# Reading a minibinder interface on a DUF6702 family protein

The target is a DUF6702 family protein from *Ekhidna* sp., modelled here from a sequence that may be only one domain of it.

Target sequence: MRKLISILLLSSFYFGFGHDIKMAMFEIYEGKSGLEMTVTVDKEDFYSALSEEFPTKIQEHEIRDLAFEYLESRVSIKVNGACTSFSIHEIESGDLNIHLKGSLNLEVDNVQKVTISNTCMIDLFEDHDNIVKLRLNDRNRSFRMHRNRTSTEAIY
Starting binder: SDLDNFEFEDPDISPDDVKDVSEAEKLAEFTMPDPDNPNGKVKVKVERVKSAKSGKEFIRVIIDGDDTELEPFKDLKQAAAFLKFWASRQ

Predicted complex (target, then binder):
């Protein structure tokens, strides 16, 4: 029974992939020179969101800048109570996902509190989840955000 | 909008509801690559739980080395989608 359920769960990674999984992951972690952020989103869903937000035909070279504009309007980050902007440096397109790599524009000695507001794609897809993973102060903390929980706070 | 009356789904599940369960059934336990350490592994446990406080049944995912503040999932499909995205970094 348990081995069969484990096999079914692992198989679901492969077969459930095309069954309207509405999920994104936002990671904030300590890098070499400050706080870094990565965003993983479904390619088709994210391009749909960009197309709804920016109705003019989108050229390939515009995608990173438009992705930043879209995320800036949907994601708000505070560190130690101070609003913090972010930048997107790189976009990588995989088979089914897009990976956005960026950094938070702050210099902080000691992270005591992180507040995140995240409404990415919930206006387009009602059942969309935004997973926020914080890898800070030697702790991994994960939060599931969605249309009924668009803000969270992590205290250290 | 009026999210309080007809969108009151799992926002009422508290950490105390998850701590105080009347039933817990392990559905799966396995290891997978650690997305934060390419040569490492993490243990994942998936449980069906029933809250002693509310009687609601949910799926709980426990990952070693992660302080999980995740809301319980409503079904295995949602838990699998989470694990896929959680592990998708390479």
């Amino acid at each position: 029974m348990r081995k069969l359920i484990s096999i079914l769960l692992l198989s679901s990674f492969y077969f459930g992939f095309g069954h309207d999984i509405k999920m994104a992951m936002f990671e904030i972690y300590e890098g070499k020179s400050g706080l870094e952020m990565t965003v993983t989103v479904d390619k088709e869903d994210f391009y749909s969101a960009l197309s709804e937000e920016f109705p003019t035909k989108i050229q390939e070279h515009e995608i990173r800048d438009l992705a930043f504009e879209y995320l800036e309007s949907r994601v708000s980050i505070k560190v130690n109570g101070a609003c913090t902007s972010f930048s997107i440096h790189e976009i990588e397109s995989g088979d089914l996902n897009i990976h956005l790599k960026g950094s938070l524009n702050l210099e902080v000695d000691n992270v005591q509190k992180v507040t995140i507001s995240n409404t990415c794609m919930i206006d387009l897809f009602e059942d969309h989840d935004n997973i926020v993973k914080l890898r800070l102060n030697d702790r991994n903390r994960s939060f599931r955000m969605h249309r009924n929980r668009t803000s969270t706070e992590a205290i250290y | 909008s009026d999210l309080d009356n007809f969108e009151f789904e799992d926002p009422d599940i508290s950490p105390d509801d998850v701590k105080d369960v009347s039933e817990a059934e392990k559905l799966a336990e396995f290891t997978m690559p650690d997305p934060d350490n390419p040569n490492g592994k993490v243990k994942v446990k998936v449980e069906r739980v029933k809250s002693a406080k509310s009687g609601k049944e949910f799926i709980r995912v426990i990952i070693d080395g992660d302080d999980t503040e995740l809301e319980p999932f409503k079904d295995l499909k949602q838990a699998a989608a989470f694990l896929k995205f959680w592990a998708s970094r390479q």

Every structure and every binding effect described here is inferred by computation; none has been measured.

## Helix 2 and the first strands

The first variant, E29D/F85L, changes strand 2 and helix 2 of the binder. E29 makes only a slight contact with the target's S6, while F85 lies against the target's I21, M23 and T40. There is reason to expect that E29D/F85L makes binding to the target stronger, so it becomes the reference. D29 keeps the same slight contact. L85 still meets M23 and T40, adds A24 and M25, and gives up I21. Leucine is smaller than phenylalanine but just as greasy, which may suit this patch, though the two mutations are not separated.

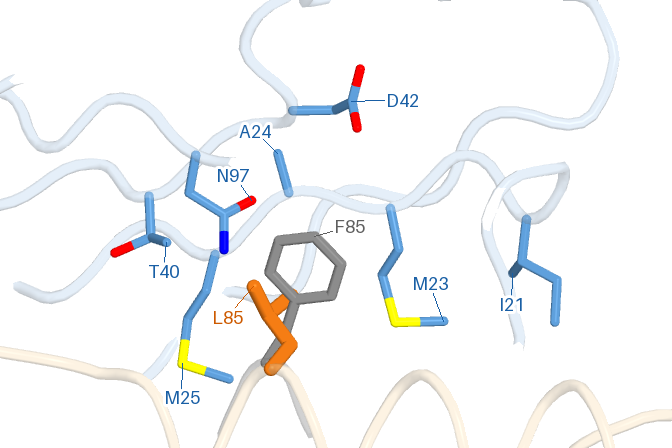
Close-up of F85L, with the old side chain in gray, the new one in orange and the target's I21, M23, A24, M25, T40, D42 and N97 in blue. In every panel, a dashed line is a polar contact in that particular model; a bond that most other predictions lack is treated as absent in the text.

The next variant is E9D/V49L, in strands 1 and 3. In the reference, neither E9 nor V49 has a steady contact with the target. E9D/V49L likely makes the binder neither tighter nor looser than the reference, which stays in place. D9 and L49 do not find steady contacts either. Both mutations are also conservative, one acid for another and one aliphatic side chain for another, so a flat prediction is unsurprising.

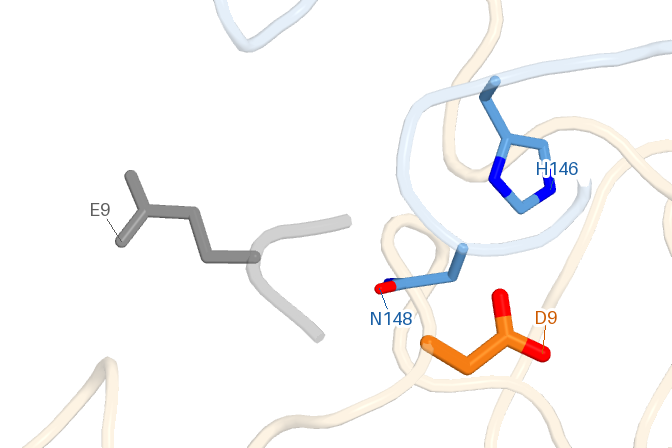
Close-up of E9D, with the old binder laid onto the new pose and the target's H146 and N148 drawn.

## Strand 5 and position 84

E71F/K84R changes strand 5 and helix 2. E71 is well occupied: it forms salt bridges with the target's R144 and R149, hydrogen-bonds to H146, and its backbone hydrogen-bonds to R144. K84 touches only F13. Following E71F/K84R, the binder is predicted to bind the target much more strongly, and the variant becomes the reference. F71 keeps little more than a light touch on S142. R84, by contrast, forms a salt bridge with D42, hydrogen-bonds to N97 and to the backbone of L96, and lies against I21 and L96. The whole pose also shifts, bringing N5 and E7 into backbone pairing with N140. Arginine can combine charge with several hydrogen bonds, which probably helps here, but the gain belongs to the pair and the new pose together.

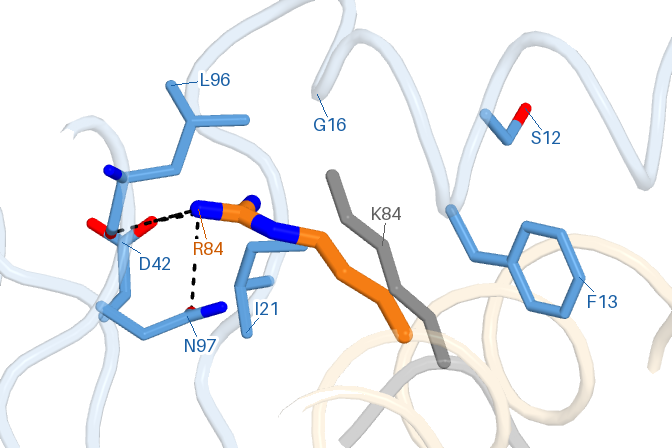
Close-up of K84R, with the target's S12, F13, G16, I21, D42, L96 and N97 drawn.

E7D/K77E/R84Q then alters strand 1 and two positions on helix 2. E7 forms a salt bridge with the target's R141 and pairs through its backbone with N140 and S142. K77 just reaches D20, and R84 holds the contacts described above. Predicted effect on affinity, E7D/K77E/R84Q: strongly detrimental. The reference is kept. D7 retains the salt bridge with R141 but pairs only with S142, E77 has no steady contact, and Q84 keeps only I21. Glutamine has no charge to offer D42, a likely part of the loss, although three mutations share it.

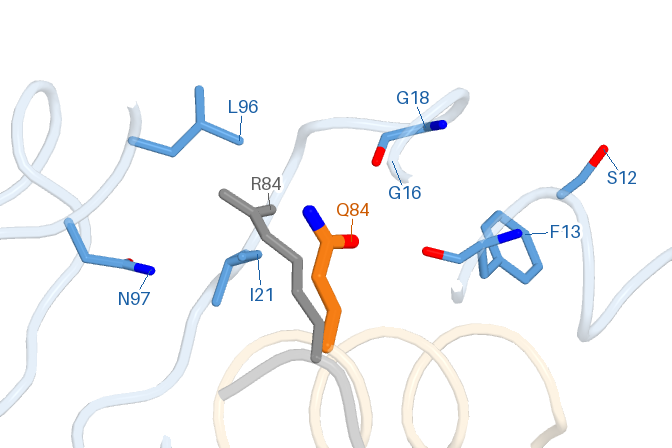
Close-up of R84Q, with the target's S12, F13, G16, G18, I21, L96 and N97 drawn.

## Loops, strand 5 and helix 2

D10H/K74M falls in two binder loops. D10 forms a salt bridge with the target's R144 and lies against it; K74 makes a faint contact with D127. There is reason to expect that D10H/K74M makes binding to the target much weaker, and the reference does not change. H10 still touches R144 and hydrogen-bonds to it, but the salt bridge is gone, and M74 reaches nothing steadily. F8 also loses I131, and the backbone of P72 loses its hydrogen bond to R144. Histidine does not supply the negative charge that aspartate does, which plausibly matters beside an arginine.

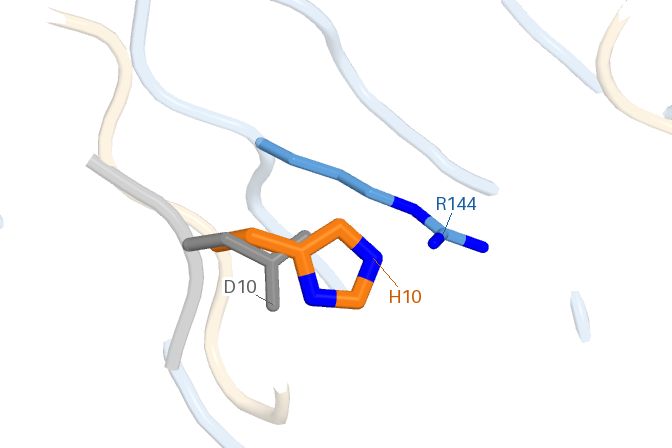
Close-up of D10H, with the target's R144 drawn.

D29E/F71Y/A80Q touches strand 2, strand 5 and helix 2. D29 has no steady contact in the reference, F71 only grazes the target's S142, and A80 lightly meets L9 and S12. D29E/F71Y/A80Q likely makes a tighter binder than the reference, and it takes over that role. E29 remains without a contact. Y71 hydrogen-bonds to K133, and Q80 lies against F13 and F17. Tyrosine has a hydroxyl that phenylalanine lacks, so the new polar contact makes chemical sense. How the gain divides among the three mutations is unknown.

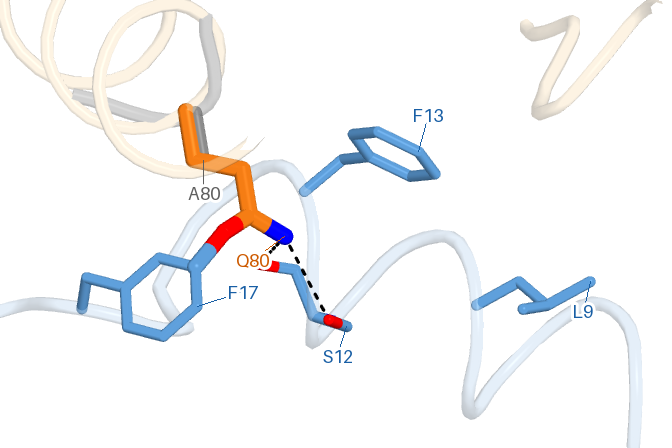
Close-up of A80Q, with the target's L9, S12, F13 and F17 drawn.

In E69N/R84F, both mutations remove a charge. E69, in strand 5, forms a salt bridge with the target's K133 and a hydrogen bond to N140. R84, in helix 2, pairs with D42, hydrogen-bonds to N97 and to the backbone of G18, and rests against I21 and L96. Following E69N/R84F, the binder is predicted to bind the target much more weakly, so the reference stands. The model cannot place this variant reliably, and no new contacts can be read. The likely problem is that K133 and D42 each lose an oppositely charged partner, but the variant cannot say which loss costs more.

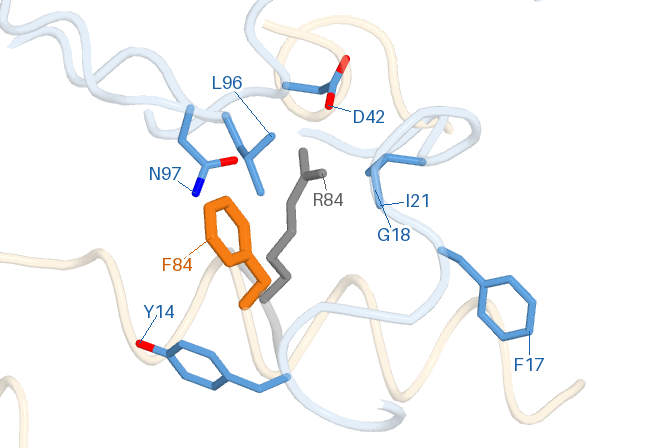
Close-up of R84F, with the variant laid onto the earlier design's pose and the target's Y14, F17, G18, I21, D42, L96 and N97 drawn.

## Positions 7, 32, 80 and 81

M32L/A81K pairs a strand 2 mutation with one in helix 2. M32 has no steady contact with the target, and A81 sits against I21 and M23. Predicted effect on affinity, M32L/A81K: detrimental. The reference is retained. Locally, nothing looks lost: L32 now reaches F13, and K81 keeps I21 and M23 while hydrogen-bonding to the backbone of D20 and I21. Elsewhere, however, A28 and L76 leave F13, and E7 loses its close contact with R141. The contacts at the mutated positions do not explain the result; the changes around them may.

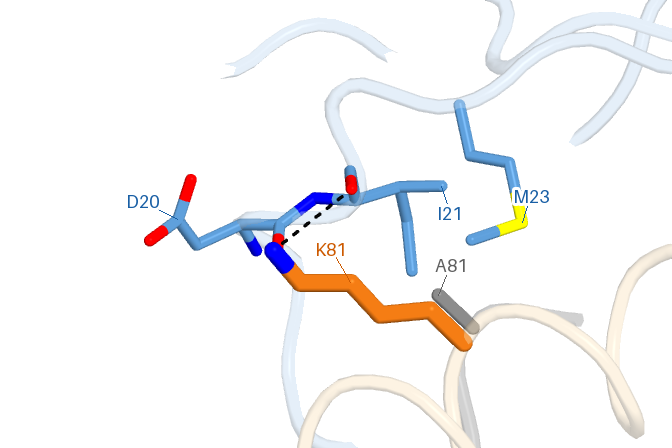
Close-up of A81K, with the target's D20, I21 and M23 drawn.

E7Y/Q80M joins strand 1 to helix 2. E7 forms salt bridges with the target's R139 and R141 and pairs through its backbone with N140 and S142, while Q80 lies against F13 and F17. There is reason to expect that E7Y/Q80M makes binding to the target weaker, and the reference is unchanged. Y7 keeps the backbone pairing but neither salt bridge, and M80 moves its contact to L9. Tyrosine is neutral and cannot replace glutamate's charge beside two arginines, a probable contributor, with Q80M unseparated from it.

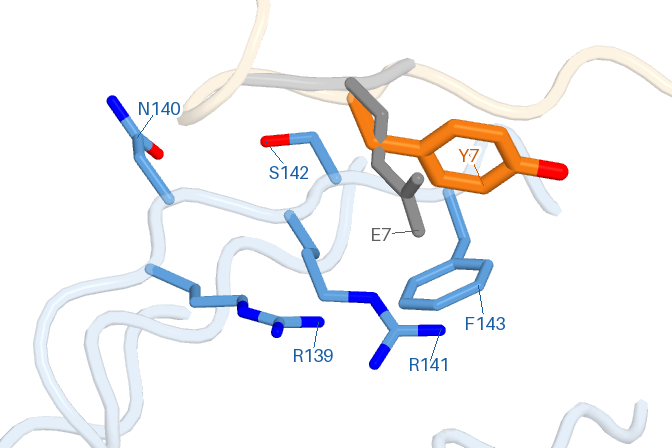
Close-up of E7Y, with the target's R139, N140, R141, S142 and F143 drawn.

## Strand 1 and strand 5

E9R/F73M reverses a charge in strand 1 and trims an aromatic in strand 5. E9, without steady contacts in the earlier pose, is now busy: its side chain forms a salt bridge with the target's R149, its backbone bonds to S142, R144 and R149, and it lies against F143. F73 rests on R144. E9R/F73M likely makes the binder neither tighter nor looser than the reference, which remains. R9 loses the salt bridge and sits near R141, a like charge, yet keeps the backbone bonds and F143. M73 only skims R144. The retained backbone bonds may cushion the change, but the contacts do not fully explain why it costs nothing.

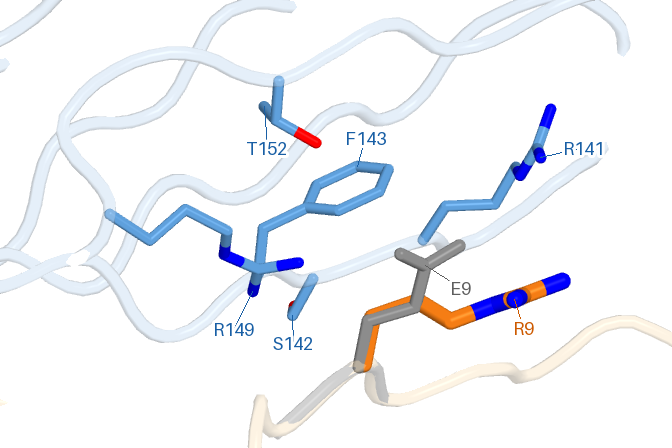
Close-up of E9R, with the target's R141, S142, F143, R149 and T152 drawn.

N5E/F8Y changes the loop leading into strand 1 and the strand itself. N5 pairs backbone to backbone with the target's N140, and F8 nestles among I131, S142 and R144. Following N5E/F8Y, the binder is predicted to bind the target more weakly, and the reference holds. E5 has only a slight contact with N140, and Y8 keeps S142 alone. D12 gains a salt bridge with R144, but F73 and the backbone of P72 let go of that same arginine. Tyrosine's added polarity may fit poorly beside I131, though N5E could matter as much.

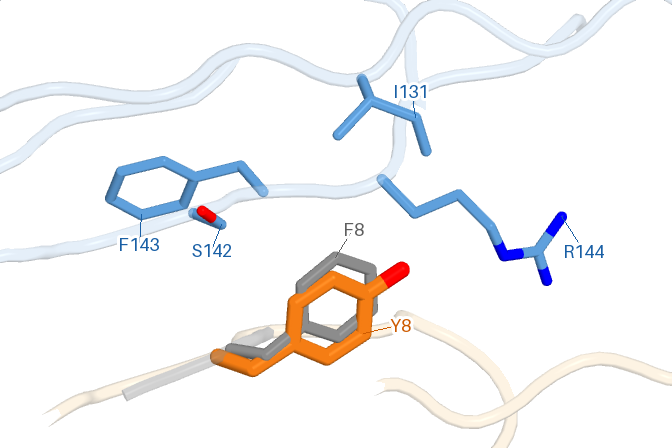
Close-up of F8Y, with the target's I131, S142, F143 and R144 drawn.

D12Q/Y71F alters a binder loop and strand 5. D12 makes a marginal contact with the target's H146, and Y71 hydrogen-bonds to K133. Predicted effect on affinity, D12Q/Y71F: detrimental. The reference is kept. Q12 has no steady contact, and F71 is back to brushing S142. Phenylalanine has no hydroxyl with which to reach K133, the more visible of the two local losses, but D12Q cannot be excluded.

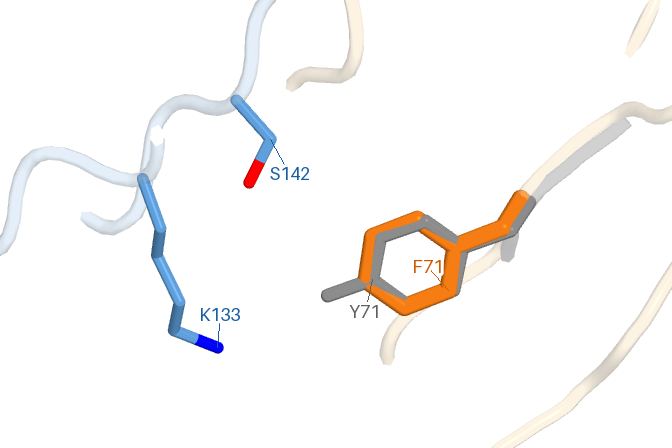
Close-up of Y71F, with the target's K133 and S142 drawn.

## Helix 2 and position 69

Q80H/F82Y places two mutations on helix 2. Q80 lies against the target's F13 and F17, and F82 against M23 and M25. There is reason to expect that Q80H/F82Y makes binding to the target much weaker, leaving the reference as it was. H80 turns to L9 and S12, Y82 keeps only M25, and the pose shifts. At a distance, F8 loses I131 and R144, and F6 loses N140. A hydroxyl is a doubtful addition beside two methionines, but the shift makes any single cause hard to name.

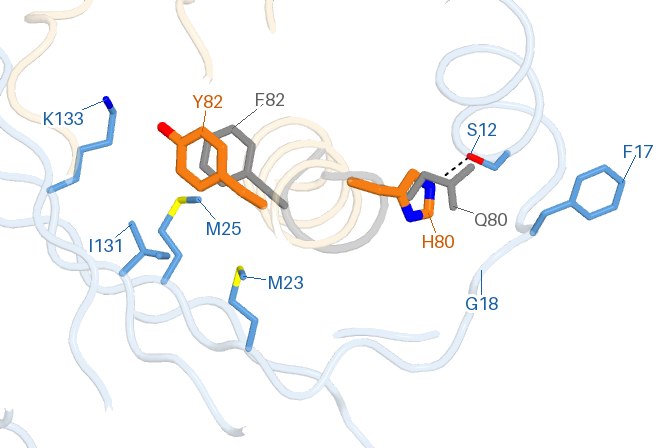
Close-up of Q80H and F82Y, with the target's S12, F17, G18, M23, M25, I131 and K133 drawn.

Q80Y/R84V also lies on helix 2. Q80 has the two phenylalanine contacts just described, and R84 its salt bridge with the target's D42, hydrogen bonds to N97 and the backbone of G18, and contacts with I21 and L96. Q80Y/R84V likely makes a much looser binder than the reference, which is retained. No dependable arrangement emerges from the modelling, so new contacts cannot be described. Valine is short and uncharged and cannot pair with D42, a likely part of the loss.

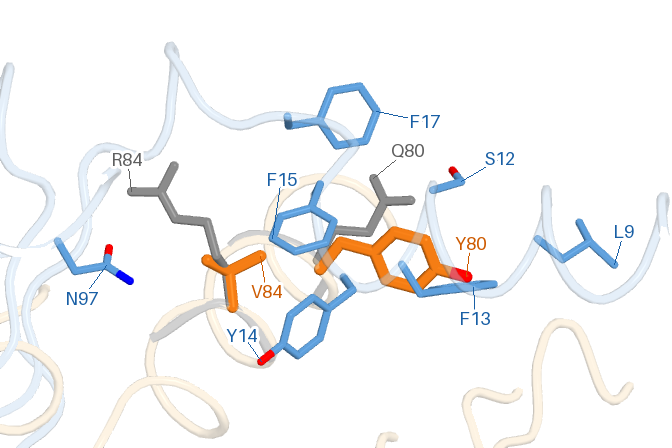
Close-up of R84V and Q80Y, with the variant laid onto the earlier design's pose and the target's L9, S12, F13, Y14, F15, F17 and N97 drawn.

E69Q/A81L combines strand 5 with helix 2. E69 forms a salt bridge with the target's K133 and a hydrogen bond to N140, and A81 sits against I21 and M23. Following E69Q/A81L, the binder is predicted to bind the target much more weakly, and the reference is not replaced. Again the model settles on no trustworthy pose. Glutamine is close to glutamate in size but lacks its charge, so the lost pairing with K133 may contribute; the bulkier L81 may too.

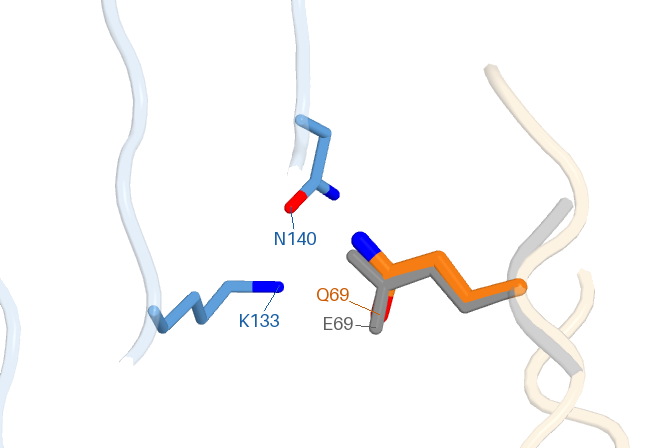
Close-up of E69Q, with the variant laid onto the earlier design's pose and the target's K133 and N140 drawn.

## The resulting design

The best design overall is the reference set by D29E/F71Y/A80Q. Compared with the start it carries E71Y, A80Q, K84R and F85L, with position 29 back to glutamate. It is predicted to bind much more strongly than the start, and its modelled interface is confident.

Final binder: SDLDNFEFEDPDISPDDVKDVSEAEKLAEFTMPDPDNPNGKVKVKVERVKSAKSGKEFIRVIIDGDDTELYPFKDLKQAQAFLRLWASRQ

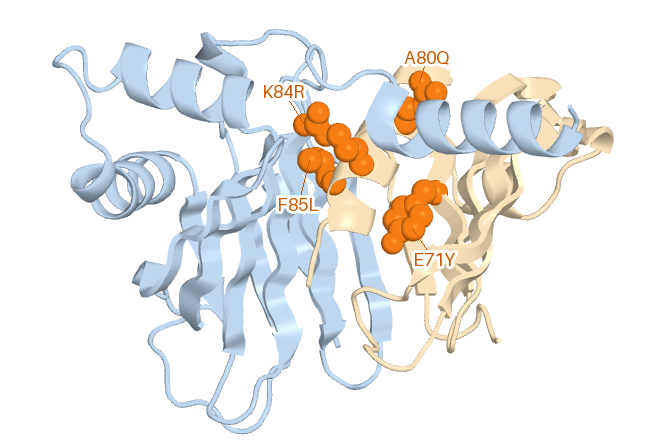
The whole final complex, with the target in pale blue, the binder in pale orange and the side chains that differ from the start as orange spheres.

## What this target wants from a binder

The predictions favor a helix that combines one long, positively charged side chain with a greasy face. Arginine at 84 answers the target's D42 and N97; glutamine, phenylalanine and valine there all appear in much weaker variants, always with other mutations. Around it, leucine at 85, phenylalanine at 82 and small alanine at 81 suit the target's I21 and methionines. Glutamine at 80 looks preferable to methionine, histidine or tyrosine, though none was tried alone.

Along the binder's strands, the target's basic residues call for acids: E7 for R139 and R141, D10 for R144, E69 for K133. Position 9 is more forgiving, since even arginine is predicted to cost nothing there. Tyrosine at 71 seems better than phenylalanine because it can reach K133, and phenylalanine at 8 better than tyrosine.

What the predictions advise against is neutralizing those paired charges or adding polarity or bulk to the greasy contacts. Because every variant joins at least two mutations, these remain preferences to test one at a time.